The target is the regulatory protein RecX from Sneathiella, possibly just one domain of it. Its site is a largely helical surface that mixes charged side chains with hydrophobic patches and loops.

Target sequence: MDDMEKQPKKRKPRPLKPVEKQRVREQALRYLDRFAATTDKLKRHLFTKNYKAMAQHSQDEEQVRQLIEEVVESLVKAGLMDDQQYADAKARSLSRQGKSTRHIRQKLQSLGLKDRQADHALTELSDVEGYTDLIGAAKYVRKRRFGPYKDKNTRDERRDKELSALMRNGYSFDISNKILSLHTVDEVEDIIYGSSDLKGE

Starting binder, an 86-residue minibinder with two helices joined by a loop: MSKEFKELRLKTLEFLARFKFGLRQLKEFIAQVREVRSSGKGGNKSSINSLKKDFKKLKRDLKKFLKTLPELIKLIEKQKKKKKKE

Folding the sequences together gives this model.
Amino acid sequence: MDDMEKQPKKRKPRPLKPVEKQRVREQALRYLDRFAATTDKLKRHLFTKNYKAMAQHSQDEEQVRQLIEEVVESLVKAGLMDDQQYADAKARSLSRQGKSTRHIRQKLQSLGLKDRQADHALTELSDVEGYTDLIGAAKYVRKRRFGPYKDKNTRDERRDKELSALMRNGYSFDISNKILSLHTVDEVEDIIYGSSDLKGE
Amino acid sequence: MSKEFKELRLKTLEFLARFKFGLRQLKEFIAQVREVRSSGKGGNKSSINSLKKDFKKLKRDLKKFLKTLPELIKLIEKQKKKKKKE
Repeated sequence: MDDMEKQPKKRKPRPLKPVEKQRVREQALRYLDRFAATTDKLKRHLFTKNYKAMAQHSQDEEQVRQLIEEVVESLVKAGLMDDQQYADAKARSLSRQGKSTRHIRQKLQSLGLKDRQADHALTELSDVEGYTDLIGAAKYVRKRRFGPYKDKNTRDERRDKELSALMRNGYSFDISNKILSLHTVDEVEDIIYGSSDLKGE
Repeated sequence: MSKEFKELRLKTLEFLARFKFGLRQLKEFIAQVREVRSSGKGGNKSSINSLKKDFKKLKRDLKKFLKTLPELIKLIEKQKKKKKKE
């Protein structure tokens, strides 16, 4: 029995079309129009989007996955996706937010980027752009108004909680302790913007 | 739906996706410029070299994007011809 109670007739949905390469490519292009994506994310999206159609037409799952792989590879070859560029840009964006290098790596991995791609992005941050976890911790402390951004009484009362927050955000004890032990806001800003050499002329 | 309409739809989608890819690159480049500008040192050598590298890539990708525009225009003109004939 399909229904317990008869309702007014609704327009019946059309059956889904079988999964085929051009339709998958169009779905991929519509997705990329809206979102930046890794190849892993796009493949997962396309499989989910086509699962019902695949099932309705009894299509082989491995063949559908291979079709999706071929579509995604063609988009990479066409220059519409670049996982290394995505990794580098995402790592740079997270560093601007004051994320630790450990959390940046975790985020890149969760996005489906390979270890080699995450390693390259983190090396670019450290060796080319000079990003360190000390700089990240300074940005985090500024954003959260920790340590030197509080008066001495509040600073002492909050020390253990602020240390725990930094460590939960991926900073080592040593870096967390060092940044919270700074005395002035200027010391924090010197770390973020570089030494006071420019101002200390 | 004719093969020609499907081809035009696909090429239009590719053009839009490529345009959005380029816009994301440009936004990231602007963010990097702002980061260098807000630096207390006014842009160290390493940061400037990173900007130069990213500008070269942006320029290369812009050239690739500009190469796709004549193809799309040609397809649009072909479709106008077929509609007029019909």

All structures here are computed, and every verdict on binding comes from a prediction rather than an experiment. Each variant is built on, and compared with, the best design so far, called the template. Substitutions always belong to the binder.

## Variant 1

On the first helix, Ala17 grazes target Leu29, Leu32 and Leu80. Arg24 hydrogen-bonds to the target's Leu32 backbone and packs against its Phe35 and Ala36. Does A17L + R24I raise predicted binding?

Prediction: It doesn't; it lowers it sharply. No reliable pose emerges. Isoleucine cannot make arginine's side-chain hydrogen bond, and leucine may crowd position 17, but the effects cannot be separated.

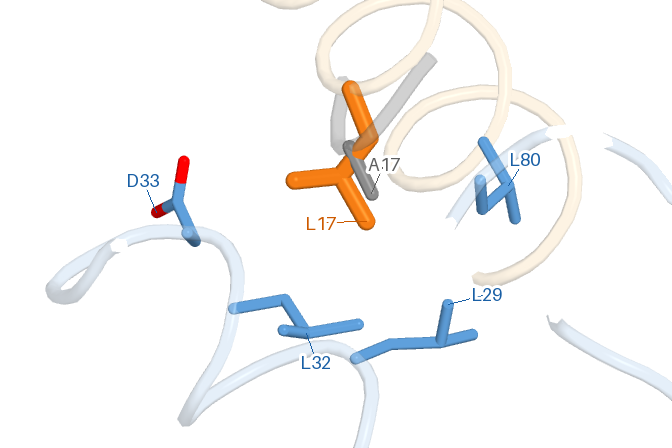
A17L near target Leu29, Leu32, Asp33 and Leu80, with the old side chain gray, the new one orange and target residues blue. Only one of the repeated predictions is pictured each time, with dashes for its possible hydrogen bonds; some don't hold up in repeat predictions, and the text doesn't count them.

## Variant 2

Lys20 makes a salt bridge and a backbone hydrogen bond with target Asp33. Glu28 bridges target Arg92 and Arg96 and rests on Ala89. With the lightly touching Ala17 also replaced, how does A17V + K20L + E28L look for binding?

Prediction: Poor; computed binding deteriorates greatly. Again the pose is uncertain. Leucines cannot pair with charges, so lost salt bridges are a plausible cause.

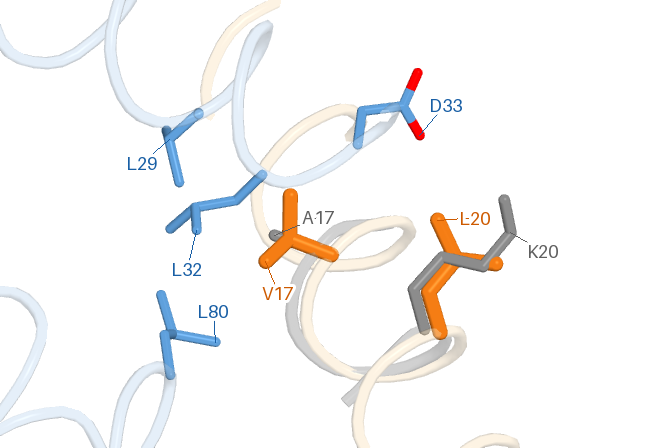
A17V and K20L near target Leu29, Leu32, Asp33 and Leu80.

## Variant 3

Phe21 lies against target Leu80 and Gln85, while Asp54, on the second helix, pairs with target Arg92. Does F21Y + D54N improve predicted binding?

Prediction: Yes, and this variant becomes the template. Tyr21 stays on Leu80 and hydrogen-bonds to Gln85, while Asn54 only brushes Arg92. Binder Gln25 also bonds to Gln85, and binder Ser38 meets target Tyr193. These contacts may outweigh the lost salt bridge, though neither substitution is tested alone.

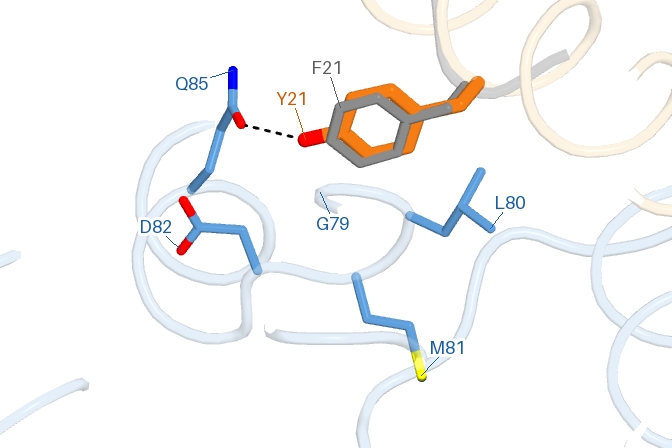
F21Y beside target Leu80, Asp82 and Gln85.

## Variant 4

Arg9 pairs with target Glu26, close to the like-charged Arg30. Arg24 now bonds to the target backbone at both Leu32 and Asp33, beside Phe35 and Ala36. Would R9K + R24M tighten or loosen the modelled grip?

Prediction: Loosen it considerably. Lys9 preserves the salt bridge, but Met24 keeps only Ala36. The binder's Lys20 salt bridge and Gln25 hydrogen bond also vanish. Position 24 is the likelier culprit, since methionine cannot donate hydrogen bonds to backbone carbonyls.

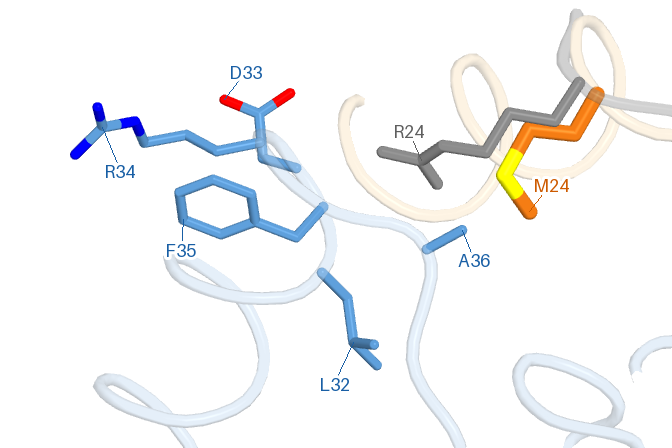
R24M beside target Leu32, Asp33, Phe35 and Ala36.

## Variant 5

Glu28 holds target Arg92 and Arg96, and Ser38 sits against target Tyr193. Would E28P + S38K likely compromise the binder's hold?

Prediction: Yes, the computed hold weakens severely. Pro28 retains Ala89 but neither salt bridge, and Lys38 merely skims Tyr193 and Leu198. Besides lacking the charge, proline may distort the helix.

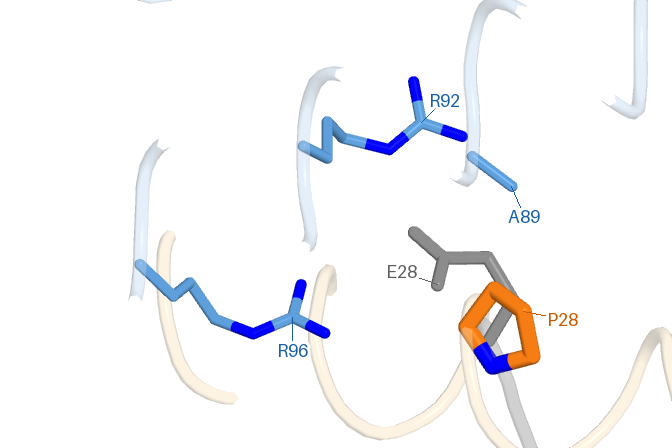
E28P facing target Ala89, Arg92 and Arg96.

## Variant 6

Ser46, early in the second helix, contacts target Val128, while Glu28 pairs with the two target arginines. Should E28M + S46Y bind worse than the template?

Prediction: Yes, it is expected to bind far worse. Met28 contacts only Ala89. Tyr46 lies along target Asp127, Glu129 and Gly130, and binder Ser50 bonds to Glu129, but packing at target Arg25, Arg92 and Tyr193 is lost. Methionine suits helices, so the missing charge is a likelier problem at 28 than helix distortion.

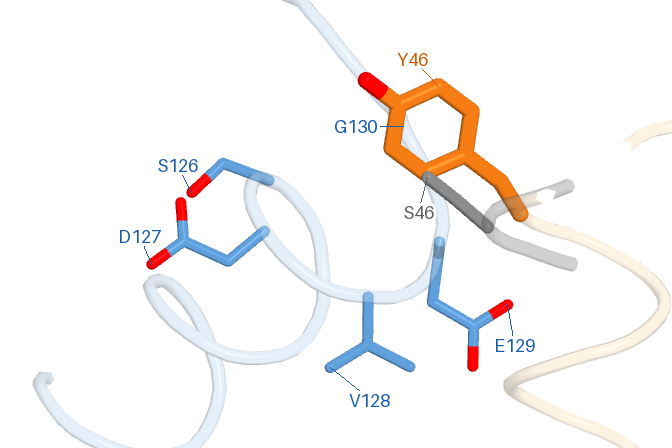
S46Y near target Asp127, Val128, Glu129 and Gly130, with the old binder laid onto the new pose.

## Variant 7

Leu13 nestles among target Glu26, Leu29 and Arg30, and Gln25 hydrogen-bonds to target Gln85. Does L13P + Q25H raise predicted binding?

Prediction: It doesn't; binding falls steeply in the model. His25 keeps the Gln85 bond, but Pro13 reaches only Leu29, and binder Lys20 loses its salt bridge and hydrogen bond to Asp33. Proline probably both shrinks the contact and disturbs the helix.

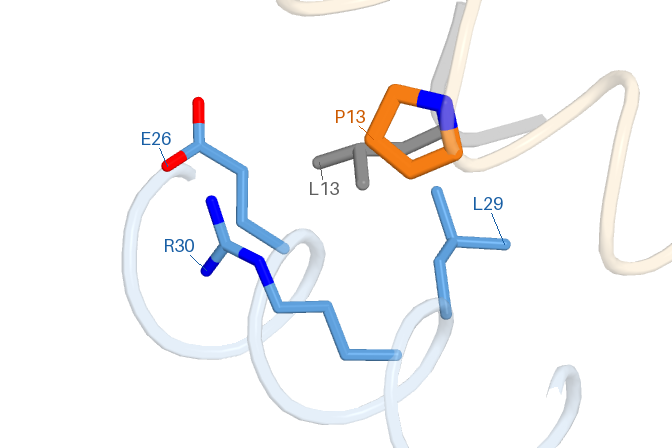
L13P against target Glu26, Leu29 and Arg30.

## Variant 8

Glu14 lightly touches target Arg25, Leu29, Ala78 and Leu80. Glu28 pairs with target Arg92 and Arg96, and Glu35 with target Lys139. How does E14N + E28Q + E35Y look for binding?

Prediction: Unfavorable, with weaker computed binding. Asn14 stays marginal, Tyr35 rests on target Glu129, and all these salt bridges disappear. Gln28 has glutamate's shape yet keeps only Ala89, again suggesting that charge matters, although the other substitutions may contribute.

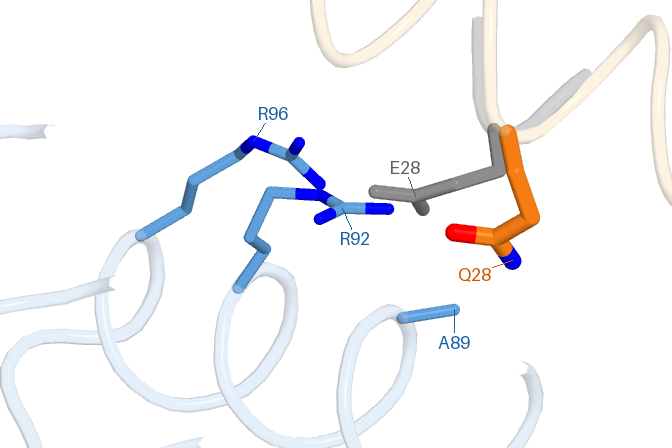
E28Q facing target Ala89, Arg92 and Arg96.

## Variant 9

Tyr21 contacts target Leu80 and bonds to Gln85, while Ser47 grazes target Val128 and Glu129. Does Y21N + S47N improve predicted binding?

Prediction: No, it's roughly neutral, and the template stands. Asn47 remains peripheral, and Asn21 only brushes target Gly79. Tyrosine's contacts seem dispensable, which cautions against crediting them for variant 3.

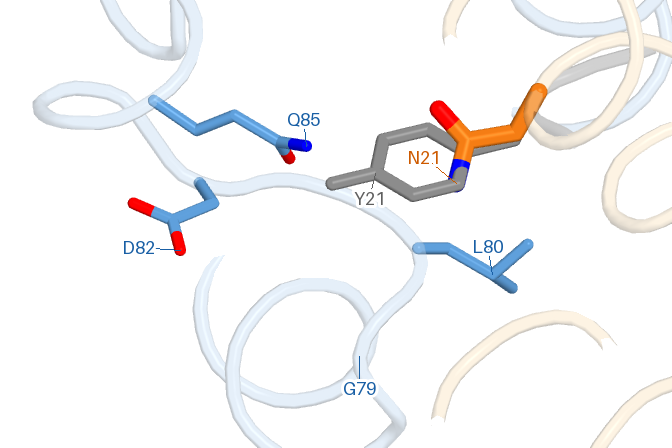
Y21N near target Gly79, Leu80 and Gln85.

## Variant 10

Arg9 pairs with target Glu26, and Tyr21 engages target Leu80 and Gln85. Would R9K + Y21K tighten or loosen the modelled grip?

Prediction: Neither, likely. Lys9 keeps its salt bridge, and Lys21 reproduces both tyrosine contacts with its long chain and polar tip, though binder Gln25 loses its hydrogen bond. Tolerance of R9K here points further to R24M in variant 4.

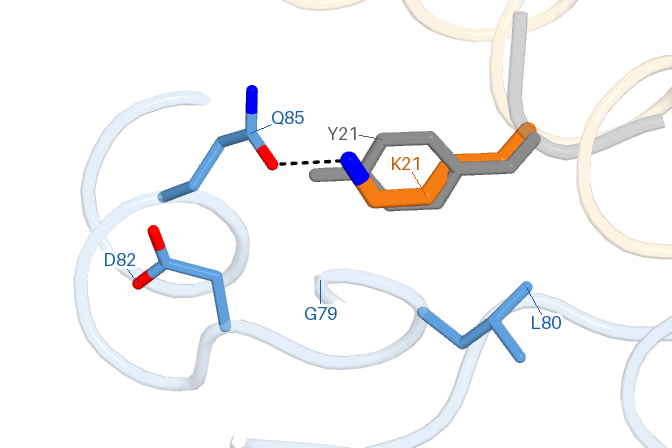
Y21K beside target Leu80 and Gln85.

## Variant 11

Lys6 skims target Gln22 and Glu26, Lys64 skims target Ala78, and Tyr21 engages target Leu80 and Gln85. Would K6M + Y21N + K64L likely compromise the hold?

Prediction: Unlikely; the computed hold stays about the same. All three new side chains touch the target only faintly, and nearby contacts shuffle. Positions 6 and 64 probably lie too far out to matter much, and 21 again accepts asparagine.

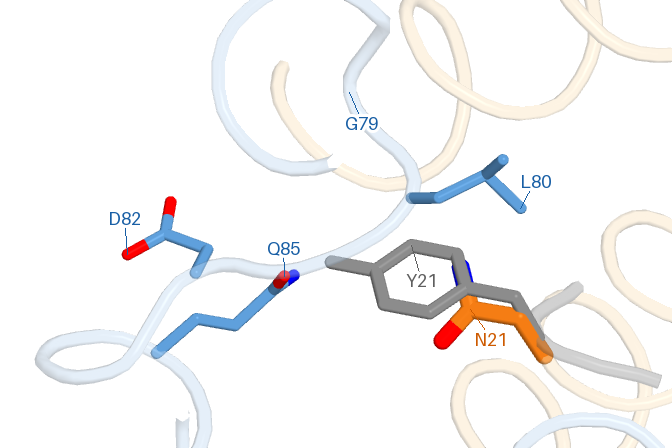
Y21N near target Gly79, Leu80, Asp82 and Gln85.

## Variant 12

Ser38 rests on target Tyr193, and Lys57, on the second helix, on target Gln85. Should S38E + K57V bind worse than the template?

Prediction: Yes, it should bind worse in the model. Both contacts fade, despite new hydrogen bonds from binder Ser46 and Ser50 to target Val128 and Glu129. Glutamate may fit poorly beside Tyr193, and valine may be too short to cover Gln85.

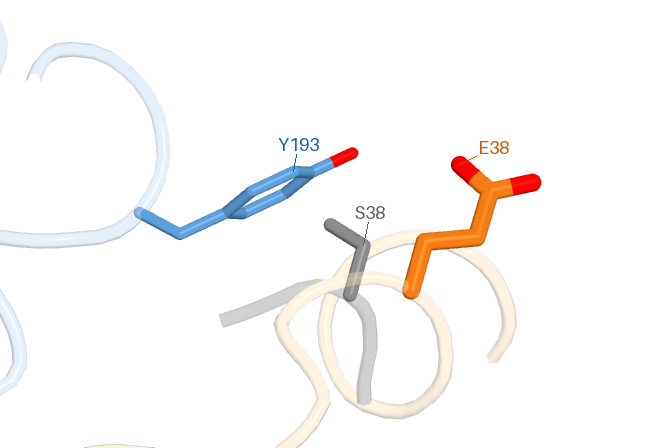
S38E beside target Tyr193.

## Variant 13

Leu10 packs against target Arg25, and Ser46 against target Val128. Ala17 hardly reaches target Leu29, Leu32, Asp33 and Leu80. Does L10D + A17V + S46Y raise predicted binding?

Prediction: It doesn't; it lowers it. Yet Asp10 gains a salt bridge to Arg25, Val17 packs against all four neighbors, and Tyr46 keeps Val128. Binder Arg24, however, loses its bond to the Leu32 backbone, and binder Leu13 leaves Glu26. Extra bulk at 17 may push the helix away, though that is not isolated.

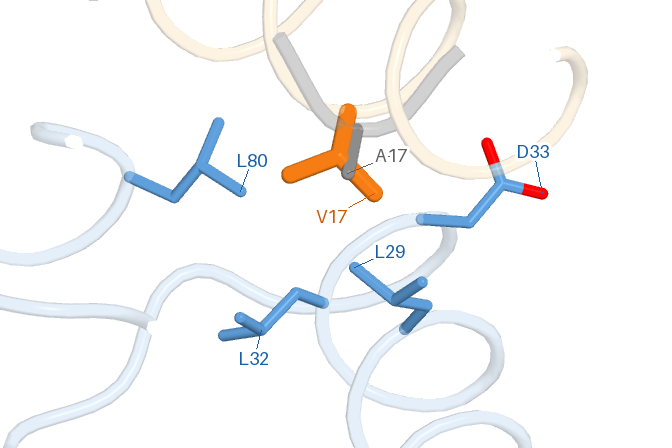
A17V among target Leu29, Leu32, Asp33 and Leu80.

## Variant 14

Lys6 skims target Gln22 and Glu26, while Ser38 lies on target Tyr193. How does K6L + S38P look for binding?

Prediction: Poor; modelled binding declines. Leu6 settles on Gln22, and binder Leu10 shifts from target Arg25 to Glu26. Pro38 largely leaves Tyr193. Since position 6 accepts methionine, a proline disturbing the end of the first helix is the likelier cause.

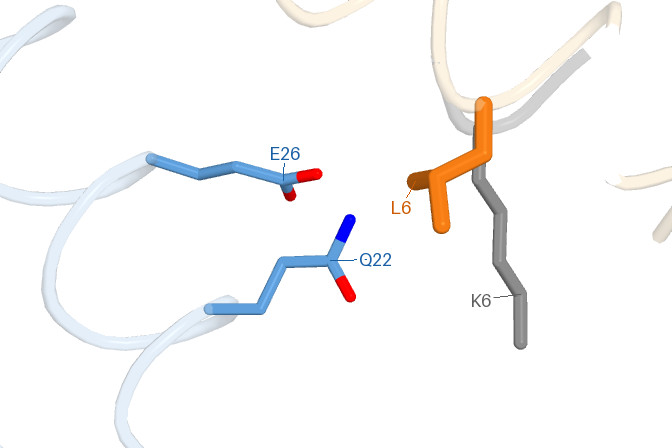
K6L near target Gln22 and Glu26.

## Variant 15

Leu16 grazes target Asp33, Lys41 in the loop has no stable partner in this template, and Ser46 contacts target Val128. Does L16Q + K41R + S46K improve predicted binding?

Prediction: Yes, and this variant becomes the template. Arg41 hydrogen-bonds to the target backbone at Glu129, Ile191 and Ile192 and packs against Ile135. Gln16 and Lys46 make only glancing contact. Arginine's branched tip can reach several carbonyls at once, making a loop anchor the likeliest explanation, although all three changes arrive together.

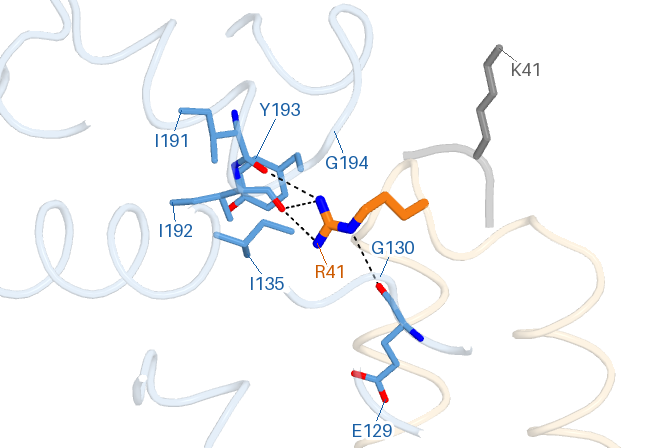
K41R among target Glu129, Ile135, Ile191 and Ile192, with the old binder laid onto the new pose.

## Variant 16

Lys6 skims target Gln22 and Glu26, Arg9 pairs with Glu26, and Ser47 now bonds to the target's Val128 backbone. Would K6R + R9K + S47A tighten or loosen the modelled grip?

Prediction: Probably neither. Arg6 pairs with target Glu20 and packs on Gln22, but approaches the like-charged Arg23. Lys9 keeps its salt bridge, Ala47 loses the hydrogen bond, and binder Arg41 slips off Ile135. Small gains and losses may cancel.

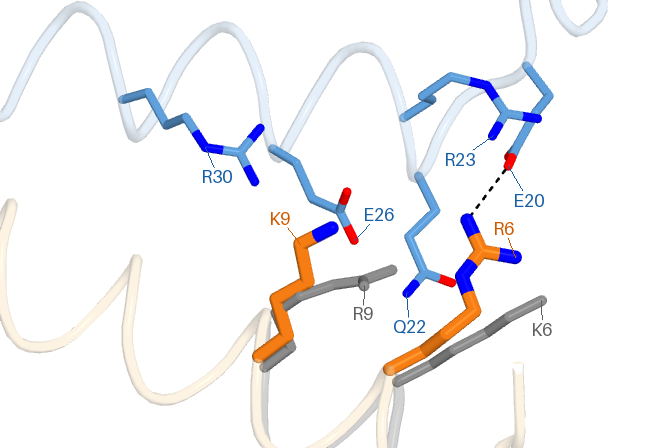
K6R and R9K near target Glu20, Gln22, Arg23, Glu26 and Arg30.

## Variant 17

Glu7 has no lasting target contact. Glu35 pairs with target Lys139 but sits near target Glu129. Would E7Q + E35Q likely compromise the hold?

Prediction: Unlikely; the computed hold is about unchanged. Gln7 stays free, and Gln35 only brushes target Arg96 and Glu129. Binder Arg24 regains contacts with target Asp33 and Phe35. Neutralizing position 35 removes an attraction and a repulsion together, which may balance.

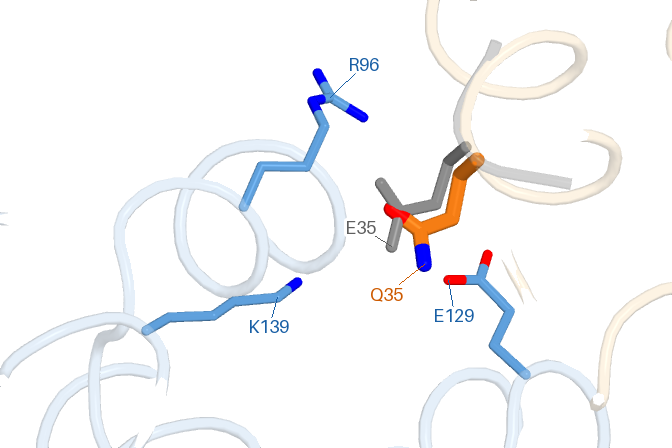
E35Q near target Arg96, Glu129 and Lys139.

## Variant 18

Lys6 grazes target Gln22 and Glu26, while Glu7 and Val36 have no consistent partners. Should K6R + E7Q + V36T bind worse than the template?

Prediction: No, it is expected to bind about the same. Arg6 remains marginal this time, and Gln7 and Thr36 stay clear of the target, which probably explains the indifference. Binder Arg24 again picks up target Asp33 and Phe35, without evident benefit.

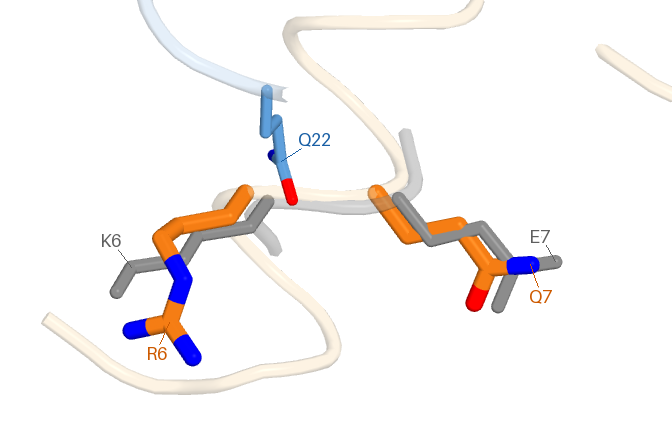
K6R and E7Q near target Gln22.

## What the target wants

The best design is variant 15, carrying L16Q + F21Y + K41R + S46K + D54N. It has a confidently modelled interface and far better predicted binding than the start.

Final sequence: MSKEFKELRLKTLEFQARFKYGLRQLKEFIAQVREVRSSGRGGNKKSINSLKKNFKKLKRDLKKFLKTLPELIKLIEKQKKKKKKE

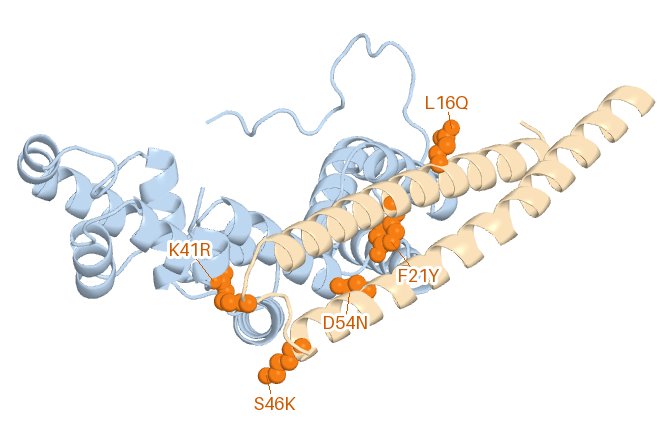
The final complex, with the target pale blue, the binder pale orange and side chains that differ from the start as orange spheres.

The predictions favor a first helix with well-matched polar anchors: Glu28 facing target Arg92 and Arg96, Arg24 bonding to the target backbone at Leu32, and Lys20 pairing with target Asp33. Every variant replacing one of these loses predicted binding, though always alongside other substitutions. Binder Leu13 supplies hydrophobic packing around target Leu29, and either arginine or lysine at 9 serves target Glu26. In the binder's loop, the predictions favor Arg41, reaching the target backbone at Glu129, Ile191 and Ile192.

Small residues appear safest at binder positions 17 and 38. Position 21 accepts tyrosine, asparagine or lysine, and positions 6, 7, 36, 47 and 64 look permissive, as does glutamine at 35. The predictions argue against proline in the first helix, an uncharged residue at 28, a hydrophobic one at 24, and added packing that comes at the expense of the anchors.